Mutations in a minibinder against Gene Transfer Agent (GTA)

The target is Gene Transfer Agent (GTA).

Target sequence: MKRTPFLNRRLHLESAQRVPDGSGGFVVTWEALGSLWAEVTALHSTKRAGPEITVARQSFRIVVRSAPVGAPSRPEPGQRFREGNRAFVIRSVAELNARGRYLSCLADEEISI

Starting binder sequence: SEEELREENERLVRETHARLAQLFDQIEDRLEEGGRRARREIARLLEAAARAIEIFRVLRQEGMREYFLFLYNYFRSQL

This is the structural model for those sequences.
Amino acid sequence: MKRTPFLNRRLHLESAQRVPDGSGGFVVTWEALGSLWAEVTALHSTKRAGPEITVARQSFRIVVRSAPVGAPSRPEPGQRFREGNRAFVIRSVAELNARGRYLSCLADEEISI
Amino acid sequence: SEEELREENERLVRETHARLAQLFDQIEDRLEEGGRRARREIARLLEAAARAIEIFRVLRQEGMREYFLFLYNYFRSQL
Repeated sequence: MKRTPFLNRRLHLESAQRVPDGSGGFVVTWEALGSLWAEVTALHSTKRAGPEITVARQSFRIVVRSAPVGAPSRPEPGQRFREGNRAFVIRSVAELNARGRYLSCLADEEISI
Repeated sequence: SEEELREENERLVRETHARLAQLFDQIEDRLEEGGRRARREIARLLEAAARAIEIFRVLRQEGMREYFLFLYNYFRSQL
């Protein structure tokens, strides 16, 4: 029997913007889109016996409730969630089940080595 | 004991959260159905949601309270 996700962590959703750096290149800045409550679960990655080098990025499943009709803050691939100094770059978004009230986001956190 | 009180509080927070999520799922289902009967049911579900949201004030869960109040006010505006 499926359990209700426990949305106990507040995350900030951000969208990437490319801003000219004044030297012919660009830097990426992050625009805040709003906050939402989430369940964050570290995934059991497929690191089979690799050296420490294979844990440079940690994958997470981040579950949020689908925005009400017309809400502008649905997570999309390429955006990121932020929790304090931690950032989780969204790789994919899918409906959690047939009822469609929850979104399951696969996201990666870059871990300092 | 303080440990028993902390564990009971955490259990109540989880239970209250789960109940609210179910109530708002039912509200969204009724909105998709539409009609006068569905709107009366949404009003009833919102009353139950309001009572459950108040539990978060007692439990000092202001973030969750704010979240579910946002949903409450949104769906109430649809009546």

All structures and binding outcomes here come from computation, and none has been measured.

For F24L, in the binder's first helix, the model expects binding to rise over the starting design. A backbone hydrogen bond to target R65 gives way to packing against that residue, perhaps because leucine fits better along the arginine's aliphatic stem. Binder M64 and Y74 also gain contact with target W37 and V69, respectively. This candidate becomes the reference, the best design so far, on which the next is built.

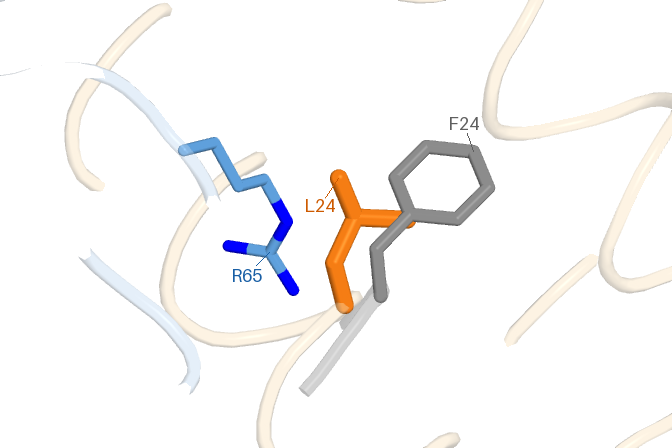
F24L beside target R65, with the old side chain gray, the new one orange and target residues blue. Each close-up shows one of several predicted models, with close polar atoms joined by dashes; the description keeps to bonds found in a majority of the models.

Scoring G63L with Y67D, both in the third helix, suggests much poorer binding. In the reference, G63 grazes target W37 and Y67 rests against it, but the candidate cannot be placed reliably on the target. Trading an aromatic ring for a charge beside tryptophan is a plausible cause, as is crowding by the leucine. Neither mutation is kept.

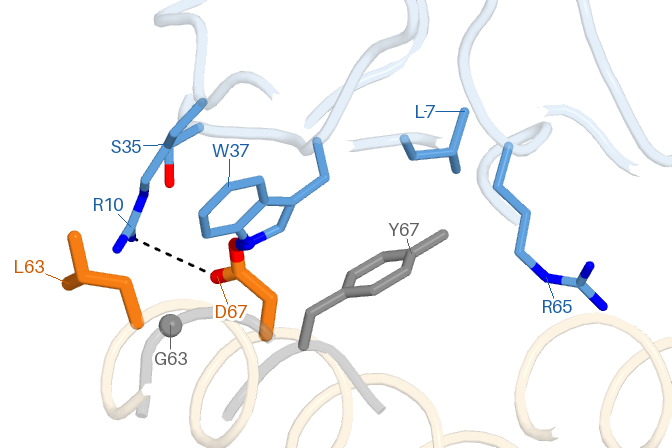
Y67D and G63L with target L7, R10, S35, W37 and R65.

The binder with A18R and F70N is a stronger predicted hit than the reference. In the first helix, R18 just reaches target T4, where alanine had no lasting contact. In the third, N70 gives up the phenylalanine's packing against target G70 and A71. These contacts do not explain the gain, and the two mutations are carried forward together.

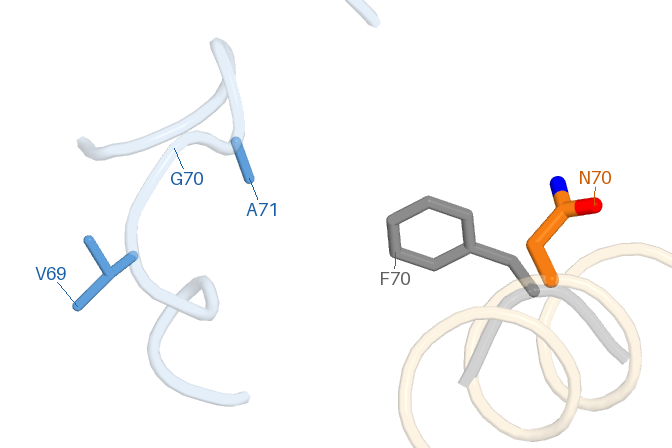
F70N near target V69, G70 and A71.

With H17N and E66A, interaction with the target is predicted to be disfavoured. In the first helix, N17 keeps the histidine's hydrogen bond to the backbone of target L7, but lies against W37 instead of F6 and L7. Position 66, in the third helix, has no stable contact before or after. The binder shifts, and its R14, M64 and Y67 lose target F6, N8 and W37, respectively, which may outweigh the contacts gained. The reference stands.

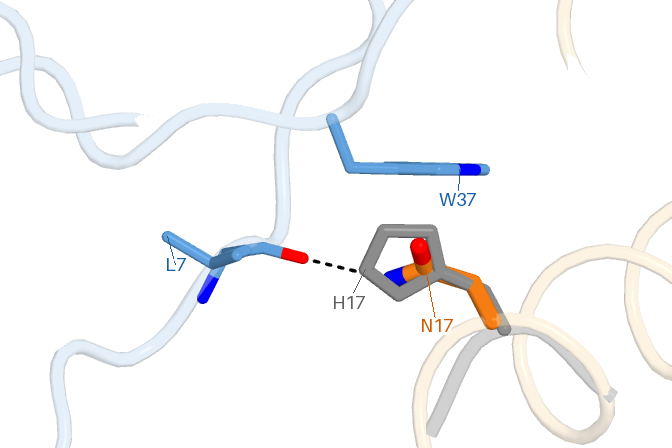
H17N with target L7 and W37, the old binder overlaid on the new pose.

For H17N, E54Q and M64L together, the model expects binding to rise. This time N17 stays against target F6, and its hydrogen bond moves from the backbone of L7 to that of P5. In the third helix, L64 meets target F6 and N8, where methionine met N8 and W37. Position 54, in the second helix, remains off the interface. Binder D25 gains a salt bridge and a backbone hydrogen bond with target R101, while E32 loses its bridge to R99. A snugger fit around the F6 loop may be responsible, though no single mutation can be credited. All three enter the reference.

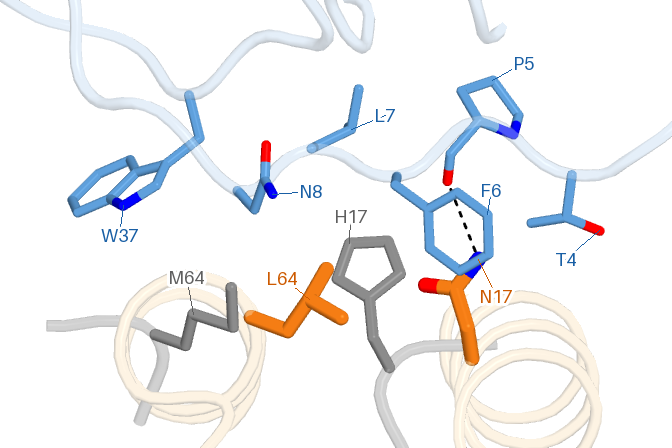
H17N and M64L with target T4, P5, F6, L7, N8 and W37.

Scoring I42A suggests better binding. Neither side chain at this second-helix position holds a contact with the target. Elsewhere, binder F75 gains target P68 and binder E32 loses its salt bridge to target R101. The effect is presumably indirect, perhaps through how the helices settle together. The mutation is kept.

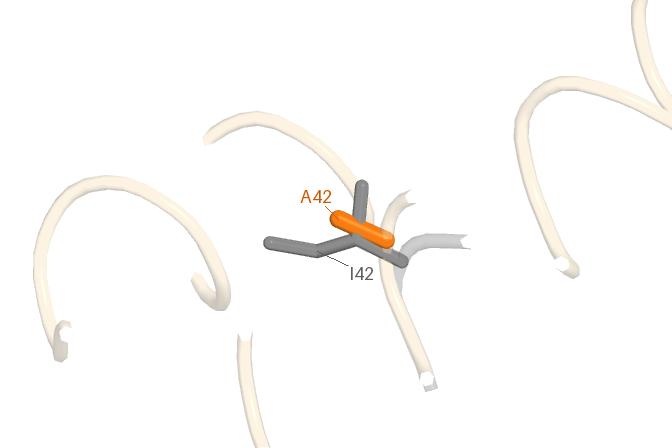
I42A, with no target residue near enough to be drawn.

The binder with F68Y is a much weaker predicted hit than the reference. This third-helix position has no stable target contact with either ring. However, binder Y74 loses its hydrogen bond to the backbone of target V69 and binder F75 leaves target P68, although the E32 bridge returns. The added hydroxyl may disturb the helix's seating. F68 is retained.

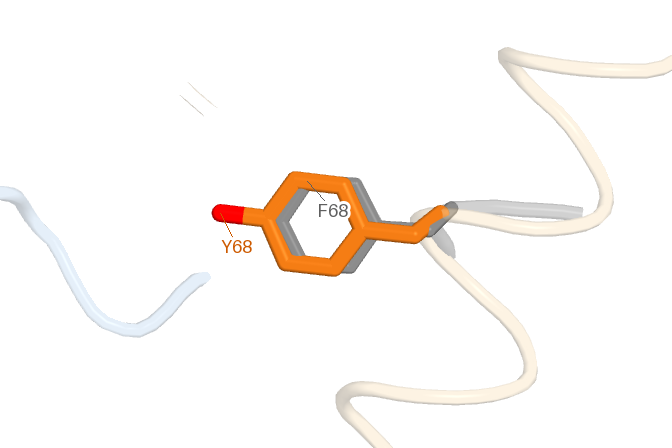
F68Y, with no target residue within drawing range.

Under E66A alone, interaction with the target is predicted to be strongly disfavoured. In the current reference, E66 lies against target W37, probably through the methylene groups of its side chain. Alanine appears too short to do the same, and the hydrogen bond from binder Y74 to target V69 also disappears. The reference is unchanged.

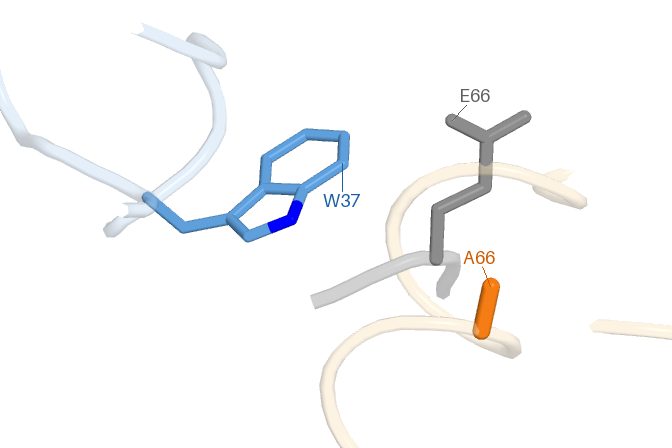
E66A beside target W37.

For E8I with E66A, the model expects binding to fall sharply. Position 8, in the first helix, is off the interface either way. A66 only skims target W37, and binder Y74 again loses its hydrogen bond, while E32 regains target R101. Since E66A does similar harm alone, it probably accounts for the drop. Both mutations are discarded.

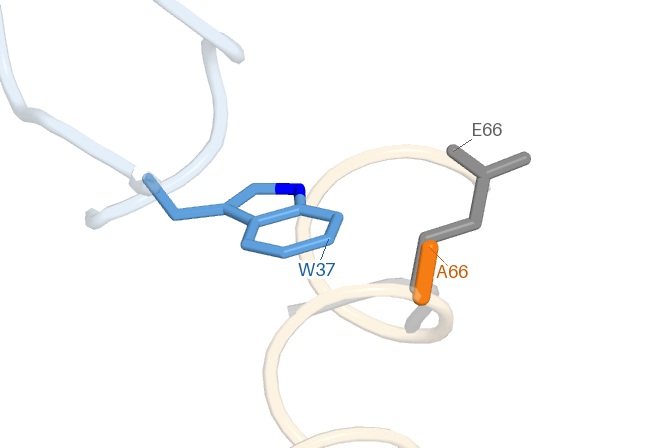
E66A and target W37 in the candidate that also carries E8I.

Scoring R18E with Y67M suggests poorer binding. E18 brushes target T4 as arginine did, and M67 keeps the tyrosine's contacts with target L7 and W37. Binder L71 loses target R65, while E32 recovers its bridge. A flexible methionine may cover this hydrophobic patch less well than a ring, but the charge reversal at position 18 could also contribute. The candidate is dropped.

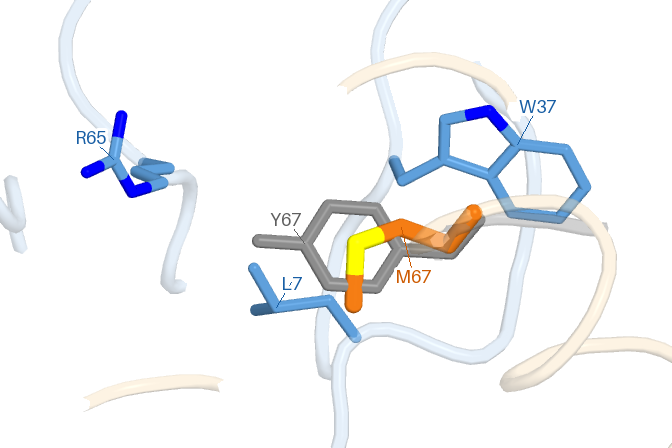
Y67M with target L7, W37 and R65.

The binder with L64F is a far weaker predicted hit than the reference. Leucine nestles against target F6, L7 and N8, whereas phenylalanine lies against R10, S35, L36 and W37. The whole binder shifts, its R14 and N17 moving from target F6 to W37, and the hydrogen bond to target P5 breaks. The ring seems too bulky for the leucine's site, so L64 stays.

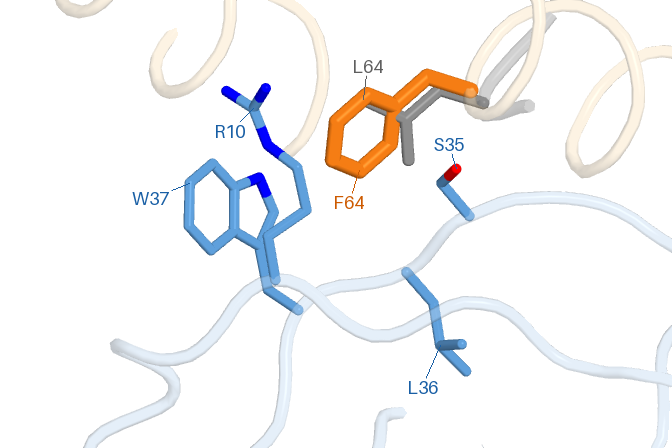
L64F with target R10, S35, L36 and W37, the old binder overlaid on the new pose.

With A21F and F75I, interaction is predicted to be strongly disfavoured. In the first helix, A21 lightly touches target T4 and Y102, while F21 presses against L7 and R65. In the third, I75 loses the phenylalanine's contact with target P68 and scarcely reaches R65. The pose changes, pulling binder L64 off target F6 and N8 and breaking the N17 hydrogen bond. Added bulk at 21 and the missing ring at 75 could each be responsible. Neither mutation is adopted.

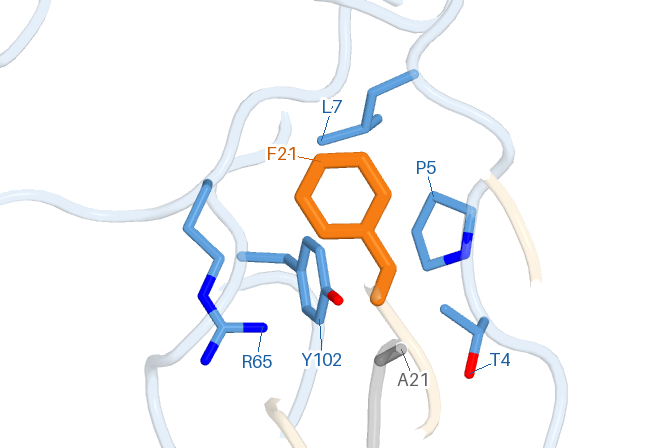
A21F with target T4, P5, L7, R65 and Y102.

For R14H with L64M, the model expects binding to fall steeply. Both original residues contact target F6, R14 from the first helix and L64 from the third, and the candidate has no dependable placement. Earlier references tolerated M64, which casts suspicion on the shorter histidine, although the surrounding sequence has since changed. The reference holds.

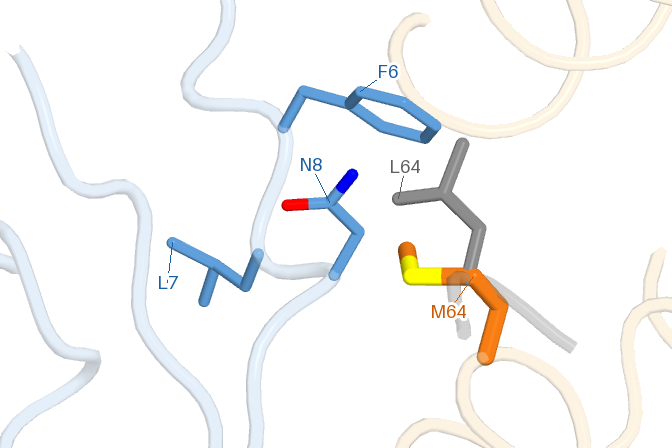
L64M with target F6, L7 and N8.

Scoring L12A, N17Q and Y67F suggests much poorer binding, and the bound position becomes uncertain. L12, in the first helix, had no stable target contact. Glutamine lengthens the side chain that hydrogen-bonds to target P5, and phenylalanine removes the hydroxyl from the ring against target L7 and W37. Their effects cannot be separated, and none is kept.

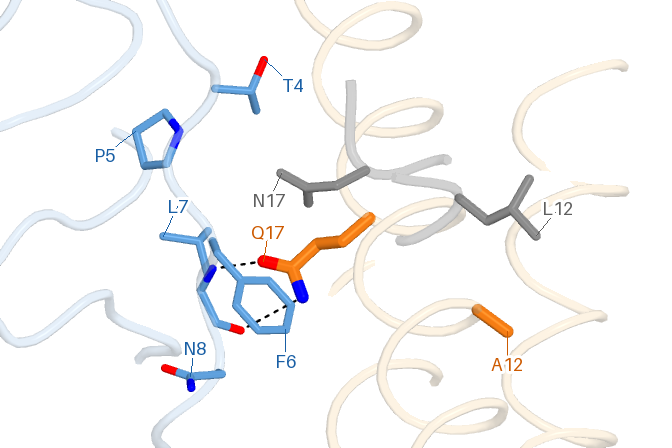
N17Q and L12A with target T4, P5, F6, L7 and N8.

The binder with E28F is a far weaker predicted hit than the reference. E28, in the first helix, forms salt bridges with target R65 and R101. Phenylalanine cannot pair with these positive charges, which probably explains why no reliable complex emerges. E28 is retained.

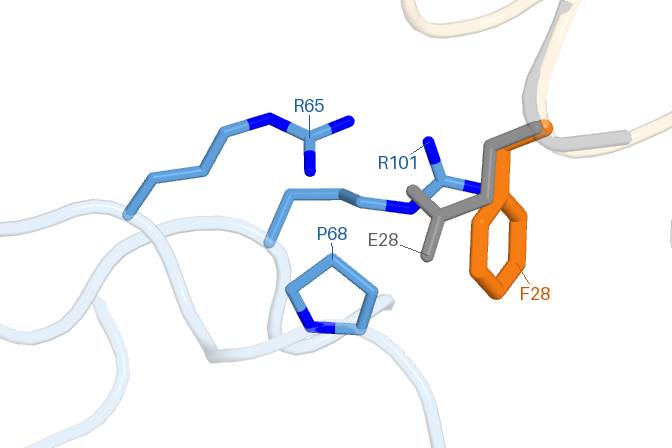
E28F with target R65, P68 and R101, the variant overlaid on the earlier pose.

Under E66Y, interaction is predicted to be strongly disfavoured. Glutamate lay against target W37, but with tyrosine the model cannot settle on a pose. As alanine also fares badly, the site may need the glutamate's intermediate size or its charge. The mutation is rejected.

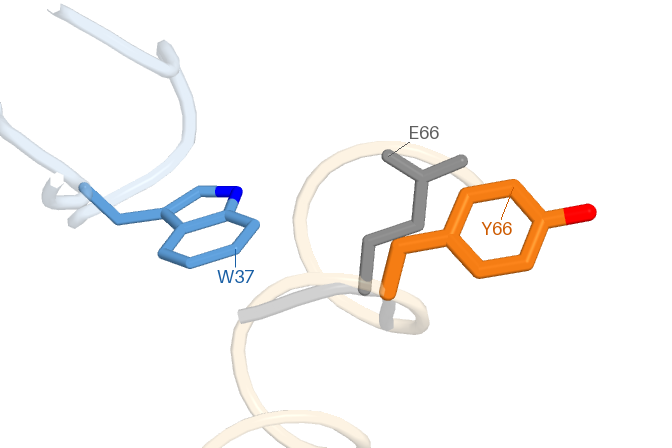
E66Y beside target W37, the variant overlaid on the earlier pose.

For R14D, L64Q and Y67F, the model expects binding to fall sharply, and it finds no trustworthy pose. The original residues together cover target F6, L7, N8 and W37. A short acid at 14 and a polar amide at 64 probably suit this largely hydrophobic surface poorly, while the share of Y67F is unknown. The reference is unchanged.

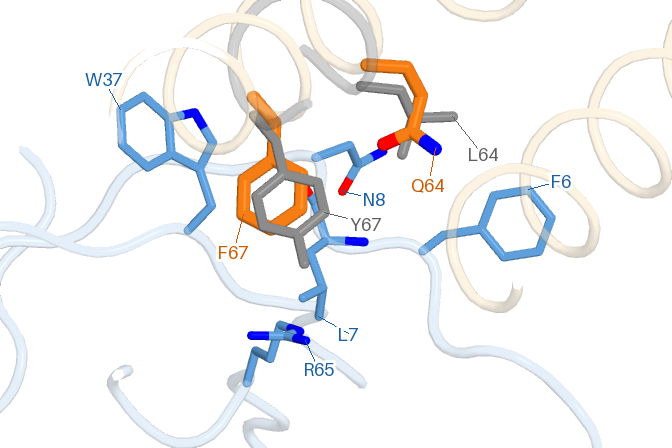
L64Q and Y67F with target F6, L7, N8, W37 and R65, the variant overlaid on the earlier pose.

Scoring E28D with L64K suggests much poorer binding, again without a clear placement. Aspartate keeps the charge but may fall short of target R65 and R101. Lysine puts a charge where leucine met target F6, L7 and N8. Either could be the cause, and both are discarded.

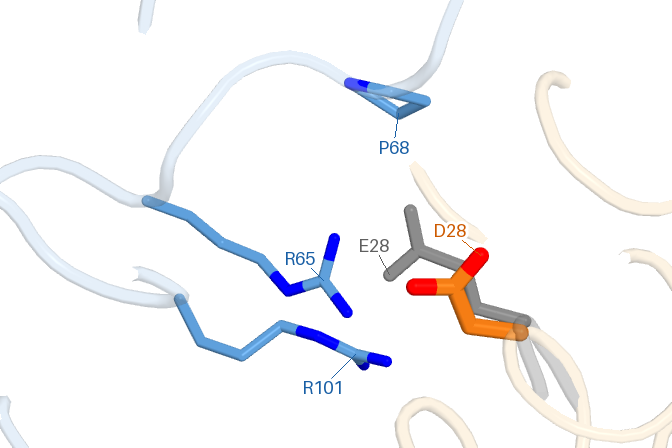
E28D with target R65, P68 and R101, the variant overlaid on the earlier pose.

The best design overall carries H17N, A18R, F24L, I42A, E54Q, M64L and F70N. It is predicted to bind far better than the starting design, through a confidently modelled interface.

Final binder sequence: SEEELREENERLVRETNRRLAQLLDQIEDRLEEGGRRARREAARLLEAAARAIQIFRVLRQEGLREYFLNLYNYFRSQL

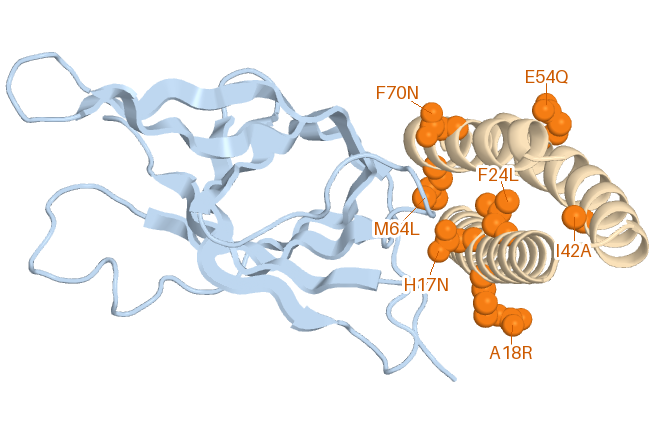
The final complex, with the target pale blue, the binder pale orange and side chains that differ from the start as orange spheres.

The predictions favour a binder whose first and third helices carry the interface. The target's loop around F6 takes nonpolar contact from binder V13, R14 and a moderately sized L64, with the small amide of N17 hydrogen-bonding to the P5 backbone. Target W37 is covered by binder E66, Y67 and N70. The target's arginines call for acids, with binder D25 and E28 bridging both R65 and R101 and D29 bridging R101, while L71 lies along R65. The target's P68 loop is met by the aromatic rings of binder Y74 and F75, and the Y74 hydrogen bond to the backbone of target V69 is missing from several weaker candidates.

The clearest changes to avoid, each predicted to be harmful alone, are phenylalanine at binder position 28 or 64, alanine or tyrosine at 66, and tyrosine at 68, even though 68 makes no direct contact. Polar or charged residues at 64, replacements for R14 or Y67, a shorter acid at 28, bulk at 21 and loss of the ring at 75 are also suspect, but that evidence comes only from combined mutations.